# Fitting a minibinder to the helices of a YlbF family regulator

The surface this binder covers on the YlbF family regulator from Staphylococcus aureus is built from helices. A long, mostly hydrophobic strip, edged with polar and charged side chains, runs down one of them, and neighboring helices add a patch at one end. An 85-residue minibinder lays its first and third helices along this surface.

Target sequence: MDTIKTYQQIEAQIHQNQTIKTKMDMLKKHQKQAVNFQNYGKQNALEQSEHTIQSIEAEINTLPIVEQFQTSQYEANQLLKMFVSTMETRLNDHNKAKHSD

Starting binder sequence: NNMTPLEKQKQFLKGLTKKVKNTKKLIIEAGFLDDEIDSLISSAISTAKSTPKNPKDQFEVQPGVVELIKLLSELASKVLDKIDS

Predicted structure:
């Protein structure tokens, strides 16, 4: 099944992407700054950091490879749900037939 | 949309664990539990309950999602074979 292969290939491509790495490093730095501003009650600096964080997140989320990753993760989860739901449905039907009067 | 992708995945895996435990009850009721099926169930539950330790970023594949696909596909195959026998 190609779902696993696609999921692993996209993850590898993201982790090799220097633009994403740079933006993630910037995001982490601003998140740490925001925690410090909050702890010291610096409300104006906190708001500015939160705006910057949101801007970086938006830049990352517009990248096509990031959208592909989110889709592949959703598909992997749907596959897990399918296996379990199939077993539940078939077992319930089987057990019902086994106990019919 | 207030949850991060990591938080959403943790919630999904917690729900999946509950469904796998319910599936085990149904397998026992059917009389289909054997050593192979029991081992697959235990491995699937253990893998699903694993907490990623401090992921480096939001794009890290959850540890064990690939393994869960393999375990649950094999479990489903064996369970369906028993039903169809």
């Amino acid at each position: 099944m190609d779902t696993i292969k696609t999921y692993q290939q996209i993850e590898a491509q993201i982790h090799q992407n220097q633009t994403i790495k740079t933006k993630m490093d910037m995001l982490k730095k601003h998140q740490k700054q925001a925690v410090n501003f909050q702890n010291y009650g610096k409300q104006n600096a906190l708001e500015q950091s939160e705006h910057t964080i949101q801007s970086i997140e938006a830049e990352i989320n517009t990248l096509p490879i990031v959208e592909q990753f989110q889709t592949s993760q959703y598909e992997a989860n749907q596959l897990l749900k399918m296996f379990v739901s199939t077993m539940e449905t078939r077992l319930n039907d089987h057990n019902k037939a086994k106990h019919s009067d | 949309n207030n949850m991060t992708p990591l938080e959403k995945q943790k919630q999904f895996l917690k729900g999946l664990t509950k469904k796998v435990k319910n599936t085990k009850k149904l397998i026992i009721e059917a009389g289909f539990l054997d050593d192979e099926i029991d081992s697959l169930i235990s491995s699937a539950i253990s893998t699903a309950k694993s907490t990623p330790k401090n992921p480096k970023d939001q794009f890290e594949v959850q540890p064990g999602v690939v393994e869960l696909i393999k375990l649950l596909s094999e479990l489903a195959s064996k369970v369906l074979d028993k039903i169809d026998s």

The structures and binding changes described here all come from a prediction model rather than from measurement. Each variant is built on the template, meaning the best design so far, and is compared with it. Substitutions are always in the binder, and target residues are labeled as such.

## Helix 3 and the loops

The first variant pairs G15→K with A76→L and is predicted to be neutral. Position 15, in helix 1, has no steady target contact as either residue. In helix 3, leucine keeps the alanine's contacts with target F83 and M87 and also reaches T86. There appears to be room for it, but the template stays as it is.

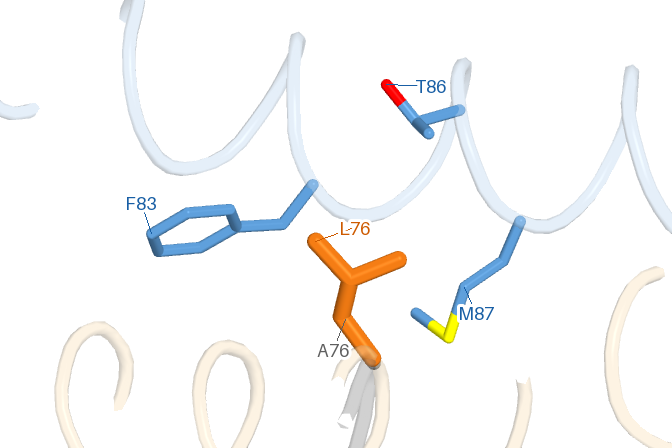
A76→L beside target F83, T86 and M87, with the old side chain in gray, the new one in orange and target residues in blue. Each close-up shows one of several predicted models, with close polar atoms joined by dashes; a bond that most other predictions lack is treated as absent in the text.

L80→D leaves computed binding about level and is not kept. The helix 3 leucine lies against target T86 and R90, whereas aspartate forms a salt bridge with R90. Binder I83 also loses target L91, so the new charge pair may simply offset the lost packing.

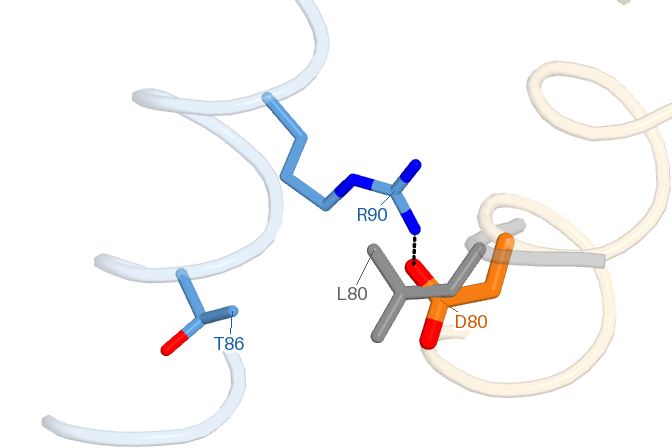
L80→D with target T86 and R90.

With D57→E and F59→M, predicted affinity hardly moves, and neither is adopted. The loop residue at 57 gives up its hydrogen bond to target H15. At the start of helix 3, methionine retains target I14, M24, I60 and V66 but loses I20 and F69. A flexible hydrophobic chain seems an acceptable stand-in for the ring.

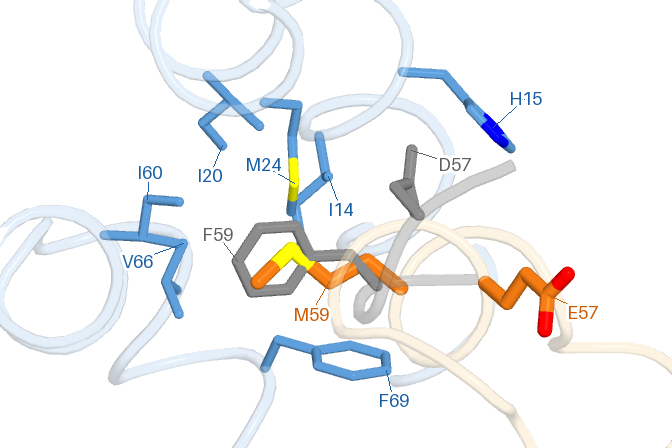
F59→M and D57→E among target I14, H15, I20, M24, I60, V66 and F69.

N2→P is predicted to bind more tightly, and it joins the template. Neither residue at this N-terminal loop position makes a steady target contact, although binder Q9 gains one with target Q73. Proline may restrain the backbone leading into helix 1, but the contacts do not really explain the gain.

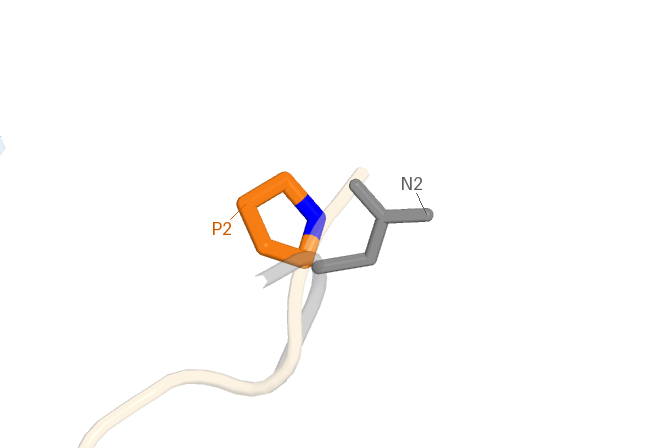
N2→P with the old binder laid onto the new pose and no target residue close enough to draw.

Combining F32→L with A76→W sends computed binding down, so the template stands. The loop phenylalanine rests on target L91 and H94, while leucine only grazes L91. Tryptophan at 76 reaches the same three target residues that leucine did there. The cost could come from the lost ring at 32, the added bulk at 76, or both.

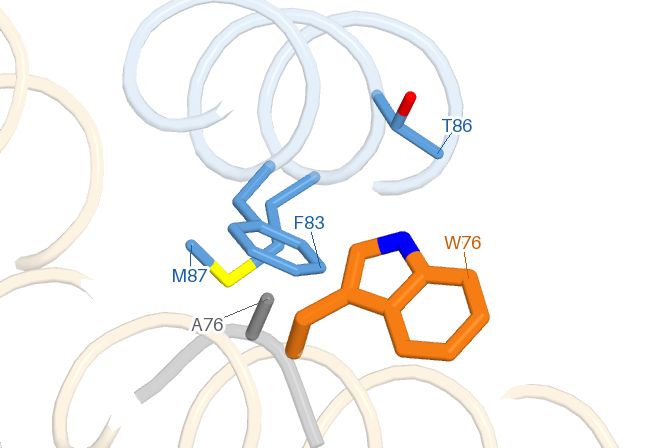
A76→W against target F83, T86 and M87.

## The polar edges of helix 1

E29→L is predicted to be strongly deleterious and is dropped. At the end of helix 1, the template's glutamate lies against target N95, hydrogen-bonds to H99 and makes a backbone hydrogen bond with K98. The leucine variant cannot be placed on the target with confidence, so its contacts are unknown. A hydrophobic side chain is plausibly a poor match for these polar neighbors.

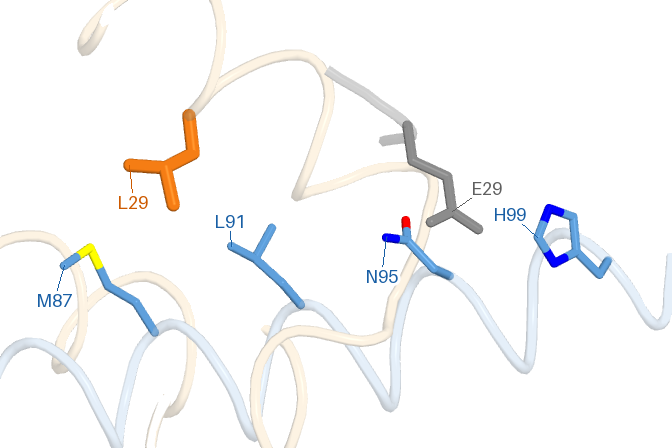
E29→L laid onto the earlier design's pose, near target M87, L91, N95 and H99.

E29→D together with S73→G underperforms in silico and is set aside. Aspartate preserves the charge and the contacts with target N95 and K98, but the shorter side chain loses H99. Glycine at 73 nearly lets go of target F83 and may also loosen helix 3. Either substitution could be responsible.

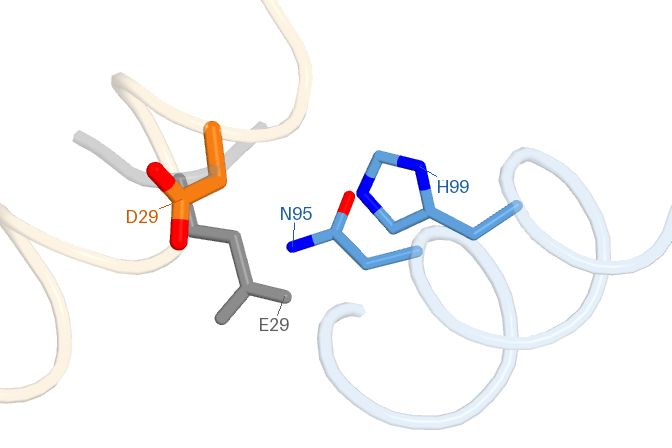
E29→D with target N95 and H99.

Predicted affinity falls with Q9→T and L75→W, and neither is kept. Glutamine in helix 1 touches target Q73 and hydrogen-bonds to N77, while threonine merely brushes Q73. Tryptophan in helix 3 still meets target M87, but binder T23 loses M87 and binder A76 loses target F83. Shorter reach at 9 and crowding at 75 are both possible causes.

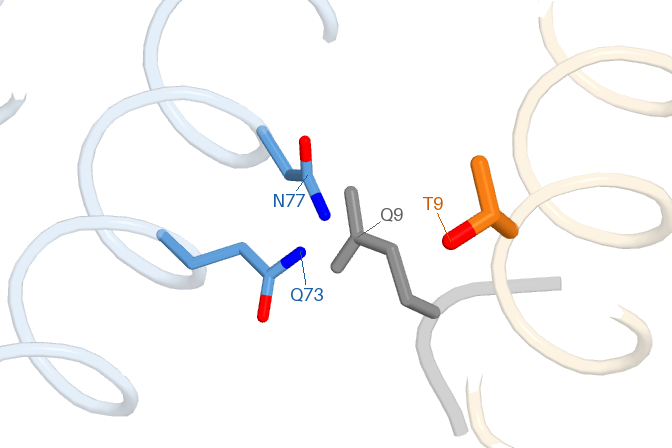
Q9→T beside target Q73 and N77.

The variant carrying F12→Y and Q58→R is predicted to bind more weakly and is discarded. Phenylalanine in helix 1 covers target N77, L80 and K81. Tyrosine keeps only N77, adding a hydrogen bond to its backbone. In the loop, glutamine hydrogen-bonds to target N61 and Q70, but arginine holds only N61. Both positions lose partners, so the cause remains open.

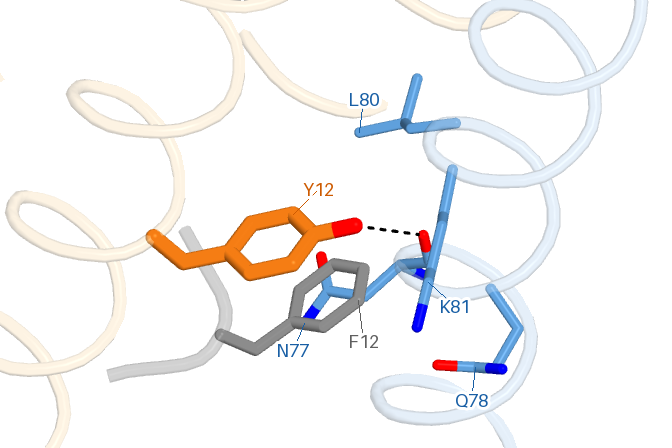
F12→Y among target N77, Q78, L80 and K81.

## The hydrophobic patch and central strip

Q62→V with A76→L outperforms in silico, and both enter the template. Near the start of helix 3, valine keeps the glutamine's contacts with target Y7 and E11 and adds F69. Leucine at 76 again adds target T86. A nonpolar residue may suit the aromatic surroundings of 62, and A76→L brought no predicted gain alongside G15→K, but neither substitution is isolated here.

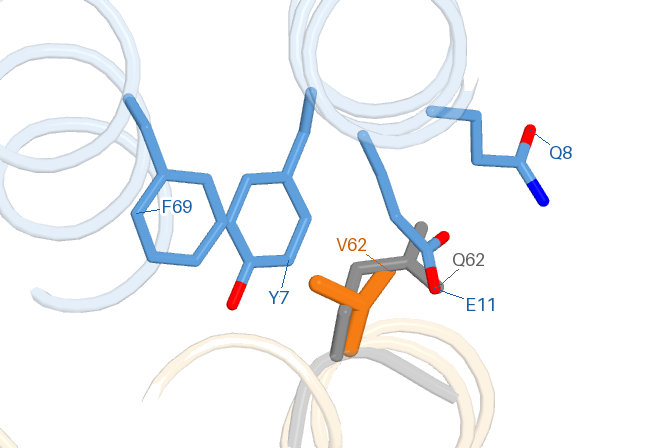
Q62→V with target Y7, Q8, E11 and F69.

T23→Y and V66→H together drive computed binding sharply down, leaving the template in place. Threonine in helix 1 touches only target M87. Tyrosine spreads across V84, M87 and E88 and hydrogen-bonds to the V84 backbone, while binder N22 and L26 lose target E88. In helix 3, histidine keeps target I4 and Q8 but loses Y7, perhaps because a polar ring fits badly in the valine's place.

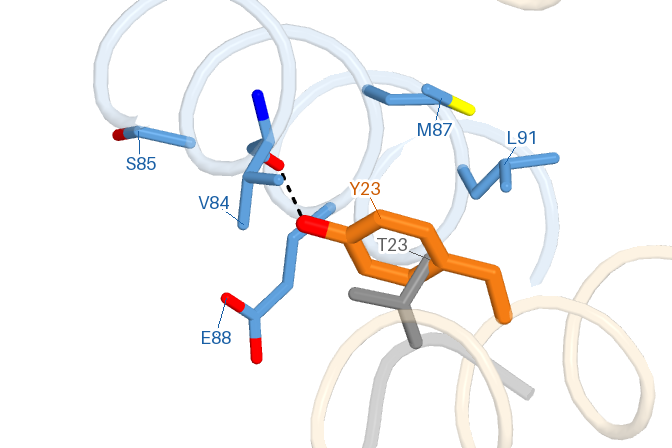
T23→Y near target V84, S85, M87, E88 and L91.

V62→A makes little difference to predicted affinity, so valine stays. Alanine still contacts target Y7, E11 and F69. The valine's branches therefore seem dispensable, and a small nonpolar side chain appears to be enough.

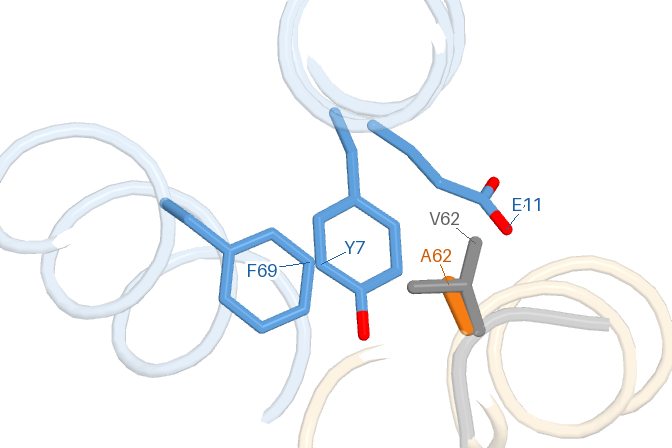
V62→A against target Y7, E11 and F69.

On its own, T23→F is predicted to be neutral and is not taken up. Like tyrosine, phenylalanine covers target V84, M87 and E88, and binder N22 and L26 again lose E88. Because a ring is tolerated here, the earlier steep drop more likely reflects V66→H or the tyrosine's hydroxyl than bulk at 23.

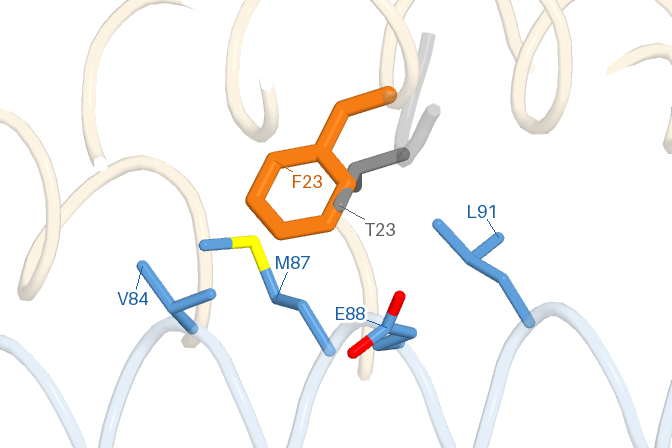
T23→F near target V84, M87, E88 and L91.

Computed binding goes up with P55→A and L80→D, and both are carried forward. Loop position 55 has no steady target contact before or after. Aspartate at 80 keeps the leucine's contact with target R90 and adds a salt bridge. Since L80→D alone was neutral on the starting design, the gain may depend on a change in the loop backbone or on the substitutions adopted since.

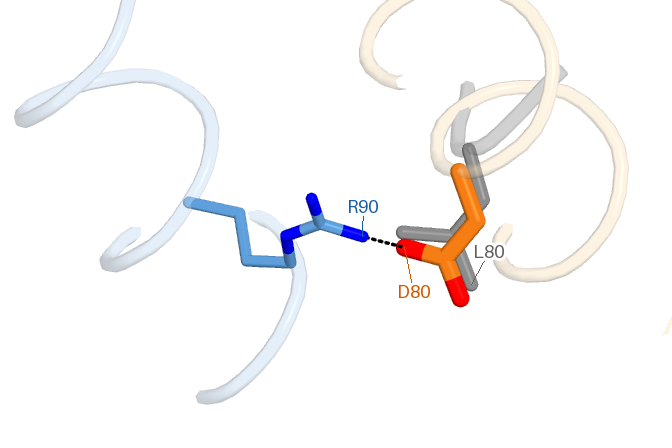
L80→D next to target R90.

F12→R plus L75→I performs about as well as the template in silico and does not replace it. Arginine keeps target N77 but loses L80 and K81, while isoleucine holds on to target M87. Binder L72 picks up target L80 and V84, which may compensate. Tyrosine at 12 lost the same partners, so that loss alone probably does not explain the weaker prediction for F12→Y with Q58→R.

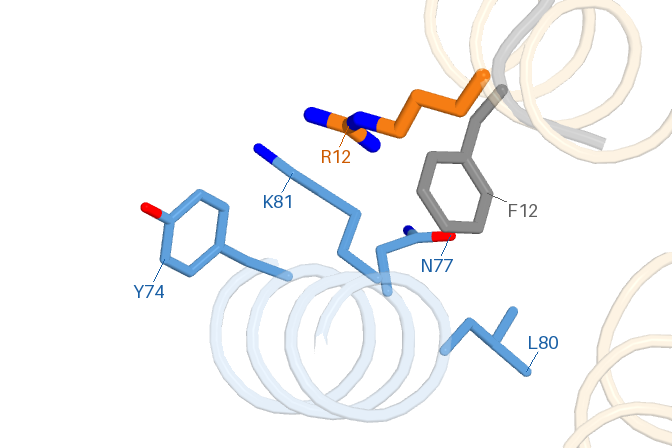
F12→R among target Y74, N77, L80 and K81.

Two helix 3 substitutions, I69→E and I83→D, leave predicted affinity essentially unchanged and are not retained. Isoleucine at 69 sits among target I4, A76, L79 and L80, whereas glutamate touches I4 and F83. Aspartate at 83 makes only glancing contact with target R90 and H94, and binder D84 loses its salt bridge to R90. A charge in the hydrophobic site at 69 would normally be costly, and the contacts do not explain the tolerance.

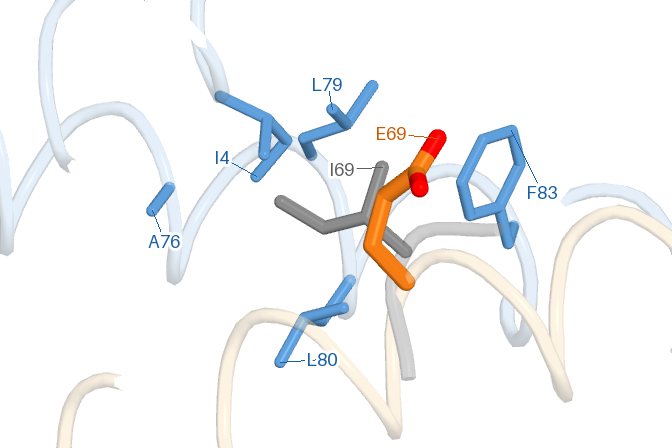
I69→E with target I4, A76, L79, L80 and F83.

## Around target R90 and L91

For L26→F, the predicted effect is neutral, and leucine remains. The helix 1 leucine contacts target E88, L91 and N92 and makes a backbone hydrogen bond with N95. Phenylalanine keeps all of these but N92, while binder K19 loses its salt bridge to target E88. The larger side chain finds no new partner.

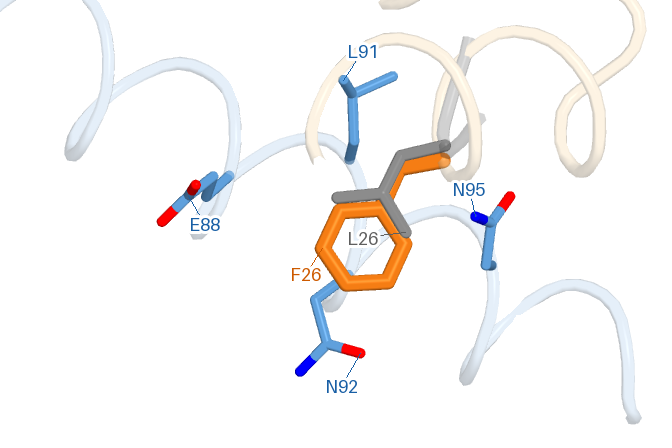
L26→F beside target E88, L91, N92 and N95.

Computed binding holds steady with I83→Q, which is not adopted. Glutamine exchanges the isoleucine's packing against target R90 for a hydrogen bond to that residue's backbone. Binder D84 loses its salt bridge to R90, while binder E60 gains one with target K28. As the aspartate variant also suggested, this end of helix 3 seems to accept polar residues.

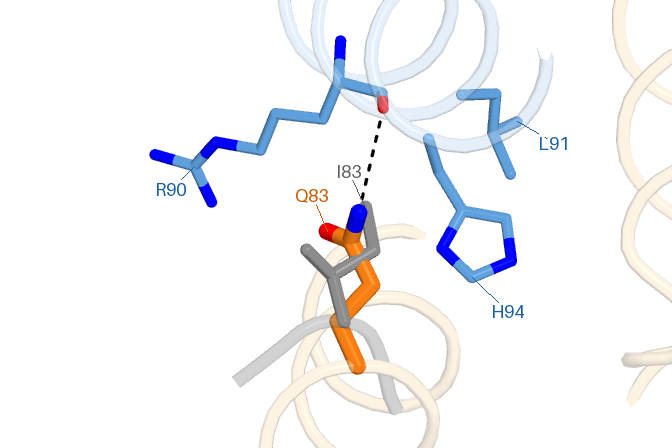
I83→Q with target R90, L91 and H94.

L26→E is predicted to bind about as tightly as the template, which is unchanged. Glutamate keeps target L91 and the backbone hydrogen bond with N95 but loses E88 and N92, and the binder K19 salt bridge again disappears. Leucine, phenylalanine and glutamate all preserve the L91 and N95 contacts, which may be why side chain identity matters little here.

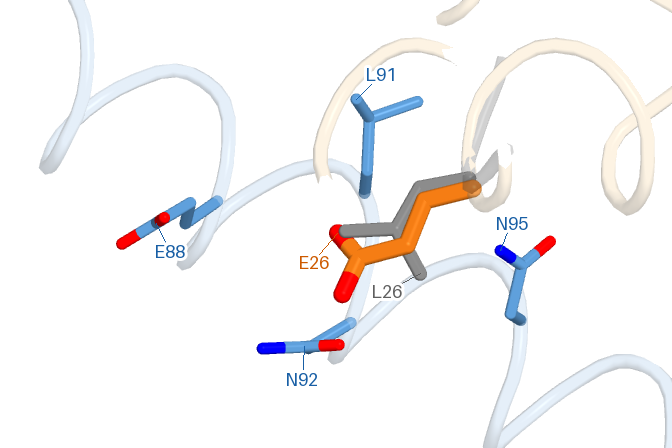
L26→E beside target E88, L91, N92 and N95.

## The complete interface

The best design carries N2→P, P55→A, Q62→V, A76→L and L80→D. It is predicted to bind far more tightly than the starting design, and its interface is modelled with confidence.

Final binder sequence: NPMTPLEKQKQFLKGLTKKVKNTKKLIIEAGFLDDEIDSLISSAISTAKSTPKNAKDQFEVVPGVVELIKLLSELLSKVDDKIDS

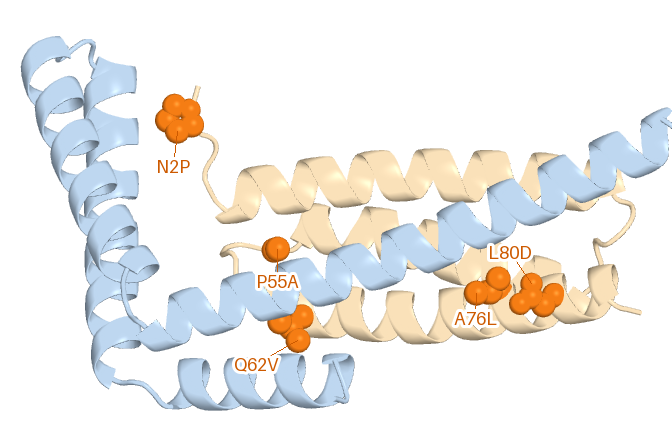
The whole final complex, with the target in pale blue, the binder in pale orange and side chains that differ from the start as orange spheres.

## What this target wants from a binder

The predictions favor largely nonpolar cover for the strip formed by target L80, F83, M87 and L91. Binder L16, I27, F32, L68, L72, L75, L76 and V79 supply much of it, though none is tested alone. On the patch around target I4, Y7, I14 and F69, the model accepts phenylalanine or methionine at binder position 59 and valine or alanine at 62. Valine is the safer choice at 66.

At the edges, the predictions favor polar side chains with enough reach. The clearest case is binder E29 beside target N95 and K98, where leucine causes a large predicted loss. Binder Q9 and Q58 are worth keeping for their hydrogen bonds, although the evidence comes from paired substitutions. Aspartate at 80 complements target R90, but its predicted benefit appears only together with P55→A. Positions without steady contacts also deserve attention, as proline at 2 is predicted to be beneficial by itself.

Binder positions 26 and 83 accept varied chemistry, and phenylalanine at 23 adds contacts without raising computed binding. Besides leucine at 29, the predictions argue against T23→Y with V66→H most strongly. They also disfavor the pairs that put tryptophan at 75 or 76, shorten the side chains at 29 and 73, or combine F12→Y with Q58→R, though none of these losses can be assigned to a single substitution.